Designing an antibody Fv against an SRPBCC family protein

The target was an SRPBCC family protein from Nocardiaceae.

Target sequence: MPKWFDLSAGDETHLETATFVRRFSVALSVSAESAWAELTRDNALAWCSSVTSSRYLTPRPFGVGTRRELSMRPSPVKATEEYFRWEETSRVRYRNTFYVSRFTVPGLRLFVEDILVEQIASGSRLTWTFAIEPARTLRVPLKLAAPAVTAALRRVVTETADHLGRATETTPIDT

Starting Fv, numbered sequentially along each chain: VH: QVQLVQSGAEVKKPGASVKVSCKAFGYSFTSDAIHWVRQAPGQGLEWVGWIIPRSGKYNYAQKFQGRVTMTRDTSISTAYMELSRLRSDDTAVYYCARERITRPNDYIWGQGTMVTVSS VL: DIQMTQSPSSVSASVGDRVTIACRASESKSYYYNWYQQRPGKAPQLLIYADNILQSGVPSRFSGSGSGTDFTLTINSLQPEDFATYYCQQLSGNDLTFGGGTKLEIK

Computed backbone of the complex, before any changes:
């Protein structure tokens, strides 16, 4: 049985103010609506090399308060995620935001992710923001590991885009 | 500094083909999309299609399916539109336009290429 | 294929007037609508995207509205630089379609 560690609840302000923030953008050759349907399906993110499976812990329809469990490599790494923003205002813009509420990896105080999918004339654009705060004693180790962490986060976005129909390189956006 | 430069005017006979080029300057050609839009003299705008230079993926307006081919050569940052089996009503100015994917409402247009189809 | 009907085809107006241009799609499948301005001899320029969002640098006297199949561009307090041709454009999946255009002329 893995040991679970609680993280702090996050909010949208952390997407700008967290200790470590990375934002990536990538174009997709499919519509925003099609990309969103795939991103919110059962077992979403299982196409990523770091993810073995996912399952929603709350019933459809999804929205604020939706919870999801991610199972990752190496086993038995798991995270529980809670959505606090969910926007499907039109067929041109889709957004959800969650924080990790529990994690089997110690040392993180806060972990928030924001996923934005926007319709563009040539398909859609995926923008994915990661906001992370380590425990205070791990700030220096995180700074030293920043390039590797950035590459791992970029890889999640790239593999997701490859699954959806990647049209461009995954590029960092200034935060 | 960001600029699209198109090939020169063409005069063609009905039944021929035309290939218009669009060379990109001042940005990474494979980072964005290229649209083709035409405008007959005194008429409105008509979308022909788009191509994504990185992947070569494309989409054509239904009216042009079977007659248009969009390609690119990433080594020289150039997009192409070829229209076959030309008719007199294909006479138009053909524009390329770059859609910036990271800022999707940031378009740059080429100067246009006049294609005249006459017997 | 979605057809776009734009009306009127031309309008004559004076500086300071309010002008409304209408656009109708043949089907309710559009994801959103764009509006473009084209001056004689120039390439089109985007004014409004995603139904009602002004492009950067576009004056606030321009506005877009509508839903379903019916969309409008409104110009409040017309200025001399606004005399041009205006096009709507719909986006649906991979399909883009322009309307026929509305020429705005000085009275």
């Amino acid at each position: 049985m893995p040991k679970w560690f609680d993280l702090s609840a996050g909010d949208e302000t952390h997407l700008e103010t967290a200790t470590f923030v990375r934002r990536f953008s990538v174009a997709l050759s499919v519509s925003a609506e099609s990309a969103w349907a795939e991103l919110t399906r059962d077992n979403a993110l299982a196409w990523c090399s770091s993810v073995t499976s996912s399952r929603y812990l709350t019933p459809r329809p999804f929205g604020v308060g939706t919870r999801r469990e991610l199972s990752m490599r190496p086993s038995p790494v798991k995270a529980t995620e809670e959505y606090f923003r969910w926007e499907e205002t039109s067929r041109v813009r889709y957004r959800n935001t969650f924080y990790v509420s529990r994690f089997t990896v110690p040392g993180l105080r806060l972990f928030v992710e924001d996923i934005l999918v926007e319709q563009i004339a040539s398909g859609s654009r995926l923008t994915w923001t990661f906001a992370i705060e380590p425990a205070r004693t791990l700030r220096v180790p995180l700074k030293l590991a920043a390039p590797a962490v950035t590459a791992a986060l970029r890889r999640v976005v790239t593999e997701t885009a490859d699954h959806l129909g990647r049209a461009t390189e995954t590029t960092p956006i200034d935060t | 500094q960001v600029q699209l430069v198109q090939s020169g005017a063409e005069v063609k006979k009905p039944g021929a083909s035309v290939k218009v080029s669009c060379k990109a300057f001042g940005y990474s050609f494979t980072s964005d999309a290229i649209h083709w839009v035409r405008q007959a003299p005194g008429q409105g705008l008509e979308w022909v299609g788009w191509i994504i230079p990185r992947s070569g993926k494309y989409n054509y307006a239904q009216k042009f399916q079977g007659r248009v081919t969009m390609t690119r050569d990433t080594s020289i940052s150039t997009a192409y539109m070829e229209l076959s089996r030309l008719r007199s009503d294909d006479t138009a100015v053909y524009y390329c336009a770059r859609e910036r994917i990271t800022r999707p409402n940031d378009y740059i247009w080429g100067q246009g290429t006049m294609v005249t189809v006459s017997s | 294929d979605i057809q776009m009907t734009q009306s009127p085809s031309s309008v004559s107006a004076s500086v300071g007037d309010r002008v409304t241009i209408a656009c109708r799609a043949s089907e309710s499948k559009s994801y959103y609508y764009n509006w473009y301005q084209q001056r004689p001899g120039k390439a089109p320029q985007l004014l409004i995207y995603a139904d009602n969002i002004l492009q950067s640098g576009v004056p606030s006297r321009f506005s877009g509205s509508g839903s379903g199949t019916d969309f409008t561009l409104t110009i409040n307090s017309l200025q001399p630089e606004d005399f041009a041709t205006y096009y709507c454009q719909q986006l649906s999946g991979n399909d883009l379609t322009f309307g026929g255009g509305t020429k705005l002329e000085i009275k």

Every structure and effect described here came from a computed prediction of the interface, and none was measured.

Step 1. The first replacement was heavy-chain E99F, in CDR-H3. The glutamate lay against target A121 and hydrogen-bonded to the backbone of A121 and S122, as well as to the S122 side chain. The variant ranked lower than the starting design, which remained the running best. It could not be placed on the target with confidence. A phenyl ring cannot stand in for a carboxylate as a hydrogen-bond acceptor, so the polar hold on this target loop was probably lost.

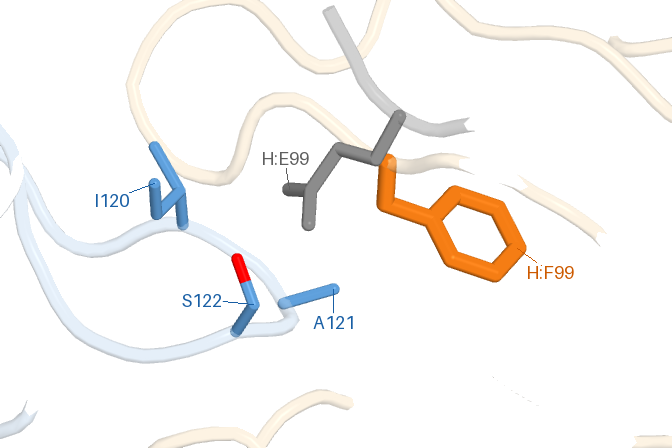
Heavy-chain E99F is laid onto the earlier pose, with the old side chain gray, the new one orange, and target I120, A121 and S122 blue. Only one of the repeated predictions is pictured each time, with dashes for its possible hydrogen bonds; the description keeps to bonds found in a majority of the models.

Step 2. Heavy-chain W50H changed a CDR-H2 tryptophan that packed against target S122 and hydrogen-bonded to the backbone of A121. Computed binding went down, and the tryptophan stayed. No reliable pose emerged. Histidine can also donate a hydrogen bond, but its smaller ring may have lacked the reach and packing surface of the indole.

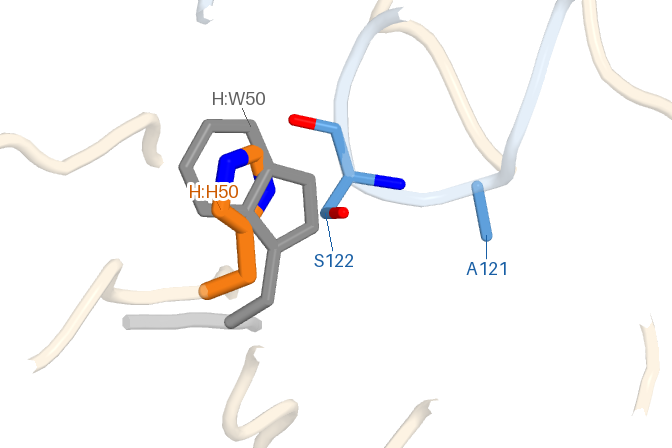
Heavy-chain W50H is shown beside target A121 and S122.

Step 3. Heavy-chain I52S put a small polar residue in place of a CDR-H2 isoleucine that rested on target A167. The replacement was predicted to be deleterious and was dropped. The new contacts were uncertain, but the loss of a nonpolar partner for the alanine methyl group was a plausible cause.

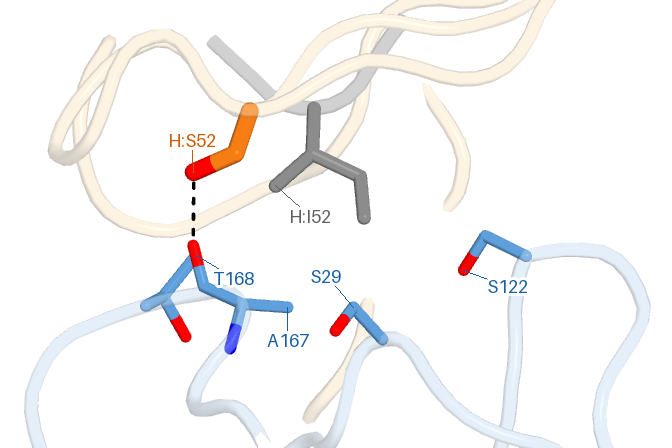
Heavy-chain I52S is shown with target S29, S122, A167 and T168.

Step 4. Light-chain Y31T and Y32E were made together in CDR-L1. Y31 had touched target S31, R91 and Q119, while Y32 lay against target V92 and Q119. The pair was predicted to bind worse and was not kept. Its position on the target was unresolved. Removing both rings probably cost packing surface, although this step could not divide the effect between them.

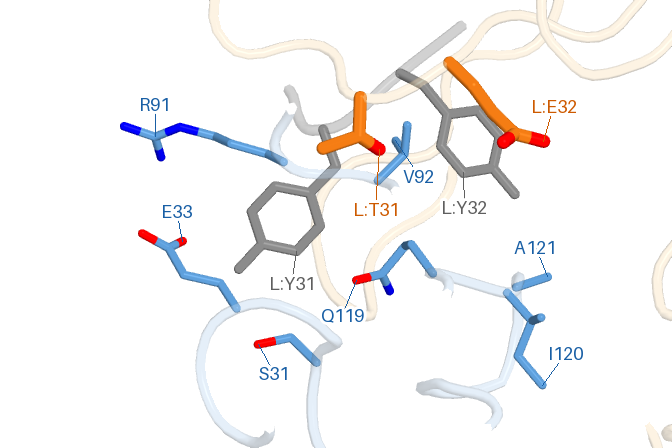
Light-chain Y31T and Y32E appear with target residues including S31, R91, V92 and Q119.

Step 5. Heavy-chain P104G removed a CDR-H3 proline that packed against target I120 and R125. The modelled interaction got stronger, and this variant became the running best. G104 made a backbone hydrogen bond to target R125, while heavy-chain T102 lost its own to that residue. Glycine has the amide hydrogen that proline lacks and allows more backbone conformations, which may have helped the loop fit against the target strand.

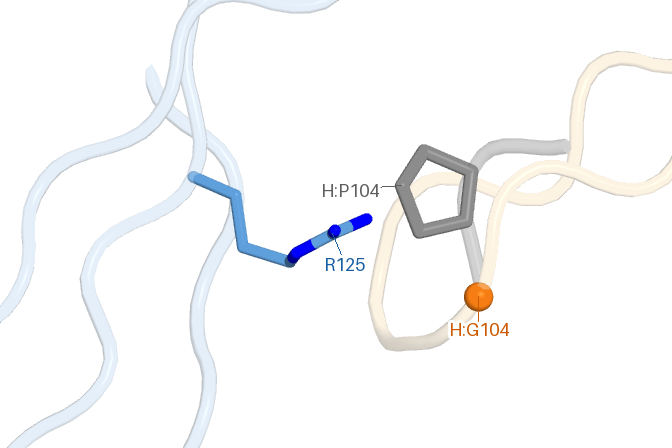
Heavy-chain P104G is shown near target R125, with the old binder laid onto the new pose.

Step 6. With heavy-chain G104 in place, light-chain Y32N exchanged the tyrosine on target V92 and Q119 for a short amide. Computed binding fell sharply, so the running best was unchanged. The variant had no dependable pose. As a single replacement, it suggested that Y32 mattered in its own right, probably because its broad ring covered surface that asparagine could not.

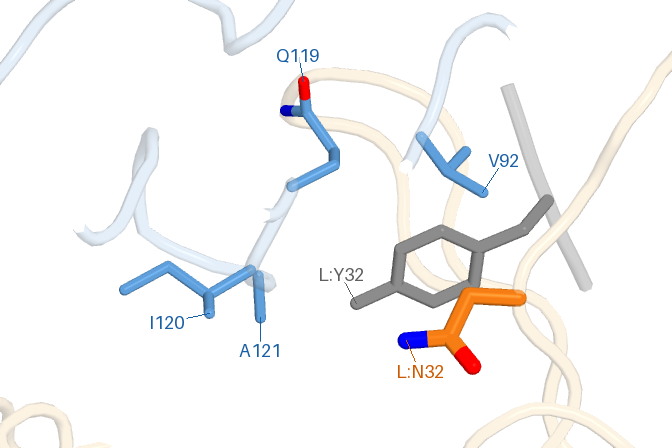
Light-chain Y32N is shown with target V92, Q119, I120 and A121.

Step 7. Heavy-chain E99A cut back the glutamate that hydrogen-bonded to target A121 and S122. This variant ranked far lower and was discarded. Its contacts could not be assigned reliably. Since alanine was unlikely to crowd the site, the missing carboxylate offered a simpler explanation than size for both this result and that of E99F.

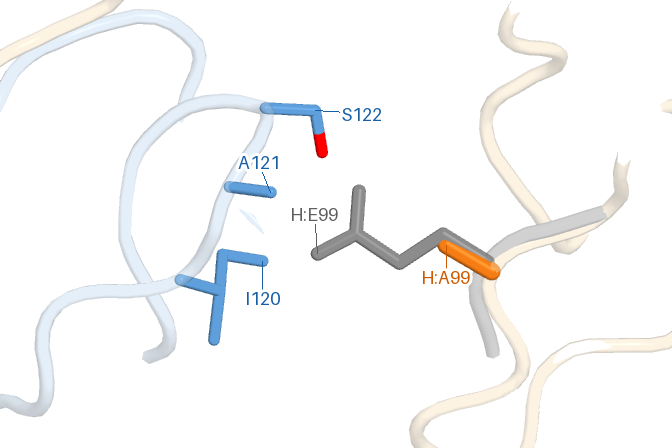
Heavy-chain E99A is laid onto the earlier pose beside target I120, A121 and S122.

Step 8. Light-chain L96V shortened a CDR-L3 leucine that touched target A121 in the running best. The replacement was predicted to be strongly deleterious, and leucine was retained. The prediction did not settle on a binding mode. Valine is also hydrophobic, but it branches closer to the backbone and may have fallen short of the small alanine side chain.

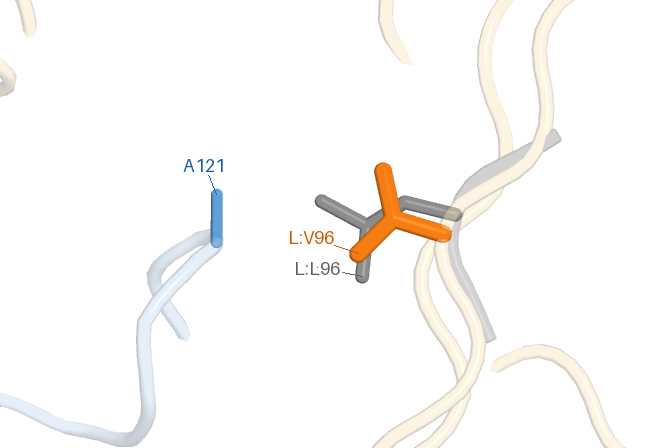
Light-chain L96V is shown next to target A121.

Step 9. Heavy-chain E99T placed a hydroxyl-bearing residue where the glutamate engaged target A121 and S122. The modelled interaction got much weaker, and E99 stayed. No trustworthy pose was obtained. Polarity alone was apparently insufficient, and the site seemed to need the length of glutamate, its carboxylate oxygens, or both.

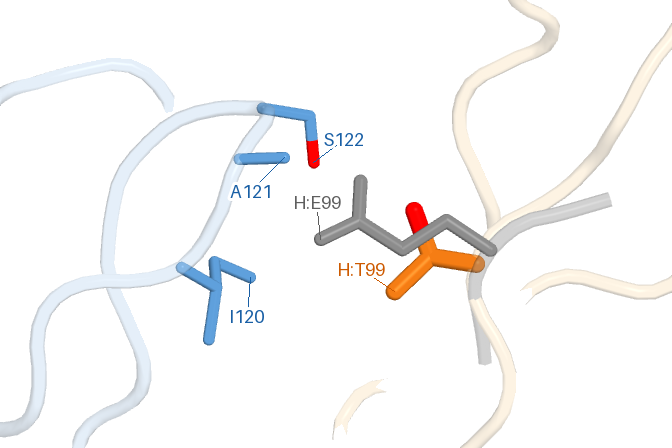
Heavy-chain E99T is overlaid on the earlier pose with target I120, A121 and S122.

Step 10. Heavy-chain R54K changed a CDR-H2 arginine that packed against target T168, formed a salt bridge with E169 and sat near the like charge of R166. The variant was predicted to bind far worse and was set aside. Its placement was uncertain. Because lysine kept the positive charge, the difference may have lain in the reach or flat packing face of the guanidinium group.

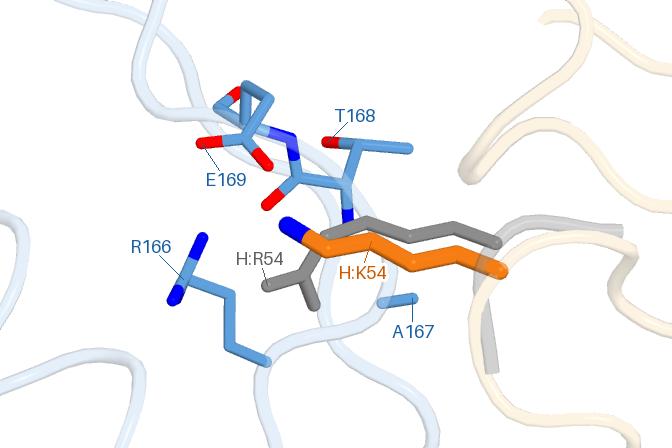
Heavy-chain R54K is laid onto the earlier pose beside target R166, A167, T168 and E169.

Step 11. Heavy-chain W50Y was combined with light-chain S30Y. In the running best, the tryptophan rested on target S122, and the CDR-L1 serine only grazed target R91. Computed binding dropped steeply, and neither replacement was carried forward. The complex was too uncertain to reveal new contacts. Loss of the indole would fit the W50H result, but added bulk at light-chain position 30 could also have contributed.

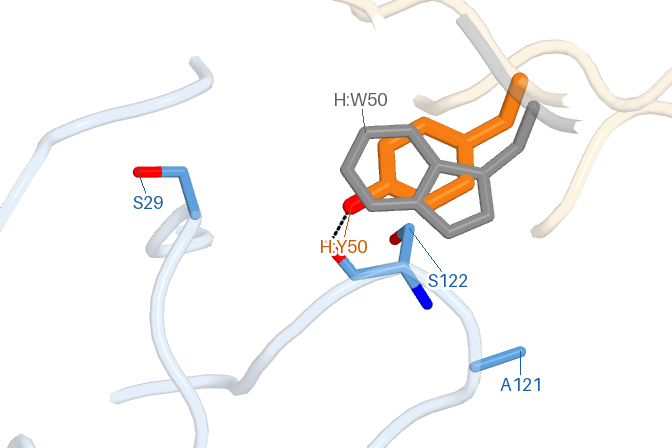
Heavy-chain W50Y is shown with target S29, A121 and S122.

Step 12. Heavy-chain S31H enlarged a CDR-H1 serine that made only glancing contact with target T168. It ranked far below the running best and was dropped. No pose could be assigned with confidence, and the slight original contact did not explain so large an effect.

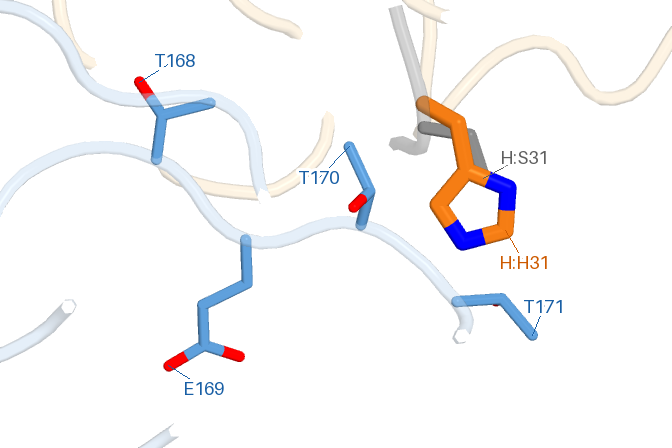
Heavy-chain S31H appears near target T168, E169, T170 and T171.

Step 13. Light-chain Y32Q substituted glutamine for the tyrosine lying against target V92 and Q119. A much weaker modelled interaction resulted, and the tyrosine was kept. The binding geometry was unresolved. Glutamine reaches farther than asparagine, so the two results together pointed to a need for the aromatic ring.

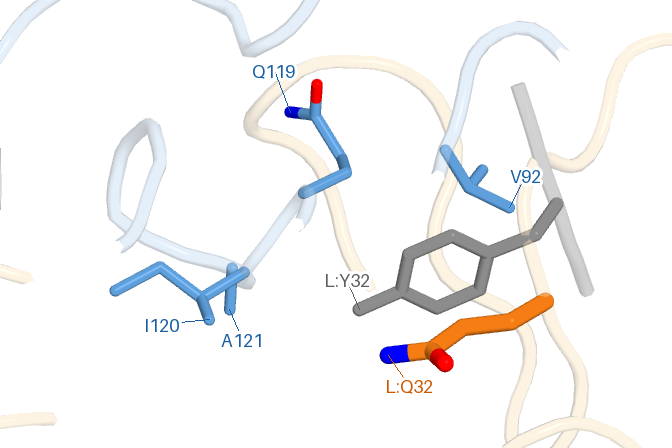
Light-chain Y32Q is shown beside target V92, Q119, I120 and A121.

Step 14. Heavy-chain Y58T, in CDR-H2, was paired with light-chain I53R, in CDR-L2. Neither original residue touched the target consistently. The pair was predicted to be beneficial, and both entered the running best. T58 still made no steady contact, while R53 lay near target R93, another positive charge. Elsewhere in the light chain, Y31 gained packing against target V92, Y32 gained it against target I120, and L91 shifted from target A121 to Q119. The new residues' own contacts did not explain the gain. An indirect adjustment of light-chain packing was possible, but neither replacement could be credited alone.

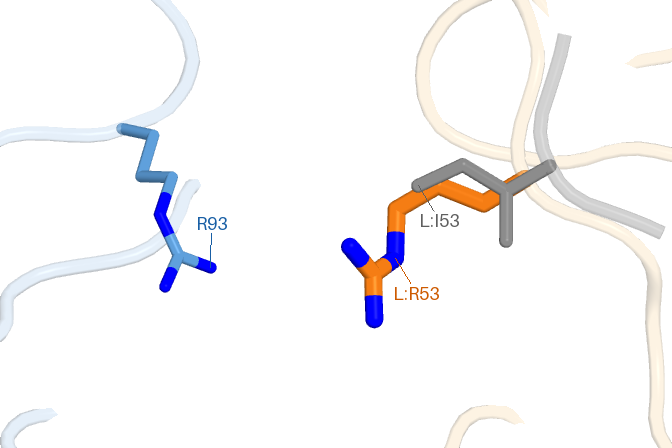
Light-chain I53R is shown with target R93.

Step 15. Heavy-chain R54Y replaced the arginine that touched target T168, paired with E169 and lay close to R166. Computed binding went up, making this the running best. The tyrosine hydrogen-bonded to target R166 and packed along R166, A167, T168 and E169. Heavy-chain I101 gained a backbone hydrogen bond to target R125, while light-chain Y31 lost contact with target V92. Broader packing and relief of charge repulsion probably outweighed the lost salt bridge. Taken with R54K, this suggested that a large planar group mattered more here than positive charge.

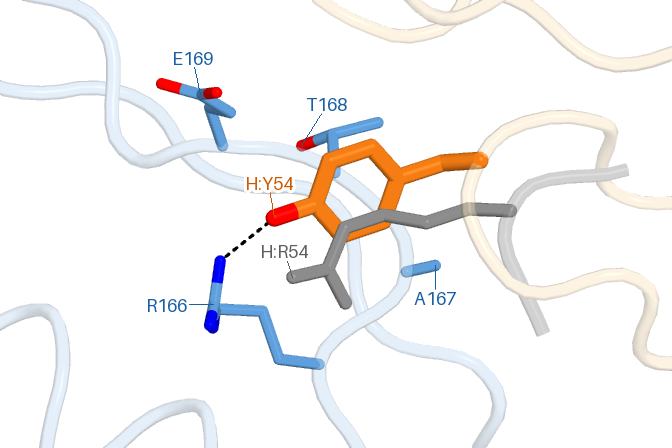
Heavy-chain R54Y is shown alongside target R166, A167, T168 and E169.

Step 16. Heavy-chain I101Y was made together with light-chain R53Y. The CDR-H3 isoleucine packed against target A27, I120 and T168 and made a backbone hydrogen bond to R125, while the arginine sat near target R93. The variant was predicted to bind much worse and was not adopted. Y101 kept the isoleucine's contacts except that with target I120, and Y53 had no consistent partner. Heavy-chain T102 and G104 lost their backbone hydrogen bonds to target S25 and R125, respectively, and light-chain Y32 lost target I120. New packing of heavy-chain I52 on target S29 and light-chain L91 on target A121 evidently did not compensate. The larger ring may have displaced CDR-H3 from the target strands, although the two replacements were not tested separately.

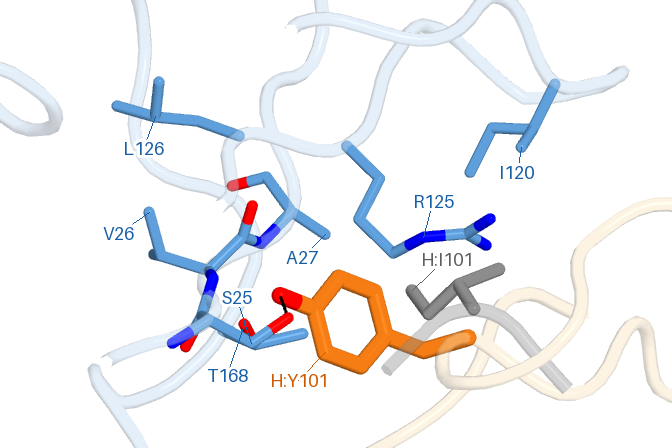
Heavy-chain I101Y appears with target residues including S25, A27, I120, R125 and T168.

The best design overall came from step 15 and ranked far higher than the start, with a confidently predicted interface. It carried heavy-chain R54Y, Y58T and P104G, and light-chain I53R.

Final Fv: VH: QVQLVQSGAEVKKPGASVKVSCKAFGYSFTSDAIHWVRQAPGQGLEWVGWIIPYSGKTNYAQKFQGRVTMTRDTSISTAYMELSRLRSDDTAVYYCARERITRGNDYIWGQGTMVTVSS VL: DIQMTQSPSSVSASVGDRVTIACRASESKSYYYNWYQQRPGKAPQLLIYADNRLQSGVPSRFSGSGSGTDFTLTINSLQPEDFATYYCQQLSGNDLTFGGGTKLEIK

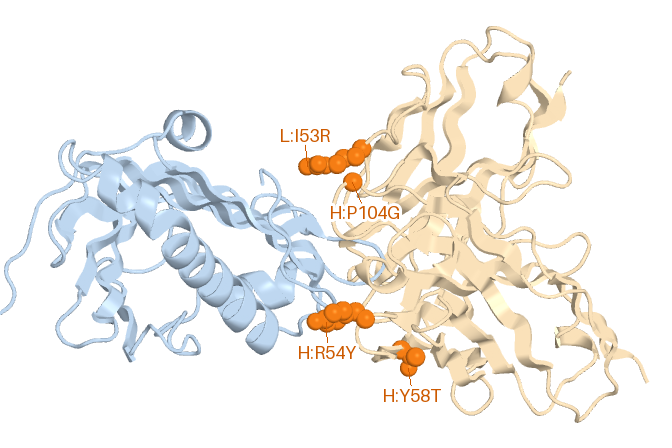
The whole final complex is shown with the target pale blue, the binder pale orange, and side chains that differ from the start as orange spheres.

The predictions favored a binder that held the target's A121 and S122 with a glutamate at heavy-chain position 99, surrounded by packing from heavy-chain H35 and W50 and light-chain L96. Along the target strands, they favored a CDR-H3 able to make backbone hydrogen bonds to S25 and R125, with glycine at heavy-chain position 104 and, less certainly, isoleucine at 101. Tyrosine was preferred at heavy-chain position 54, against the target loop from R166 to E169, and at light-chain position 32, against target V92 and Q119 to A121. Nonpolar heavy-chain I52 suited target A167. Heavy-chain T58 and light-chain R53 were favored as a pair, for reasons that remained unclear.

The predictions disfavored removing the heavy-chain E99 carboxylate, shrinking the packing residues at heavy-chain positions 50 and 52, trading the light-chain Y32 ring for a smaller polar side chain, and enlarging heavy-chain S31 to histidine. Even the conservative replacements heavy-chain R54K and light-chain L96V carried large predicted costs, so shape and reach appeared to matter at this site even when charge or hydrophobicity was preserved.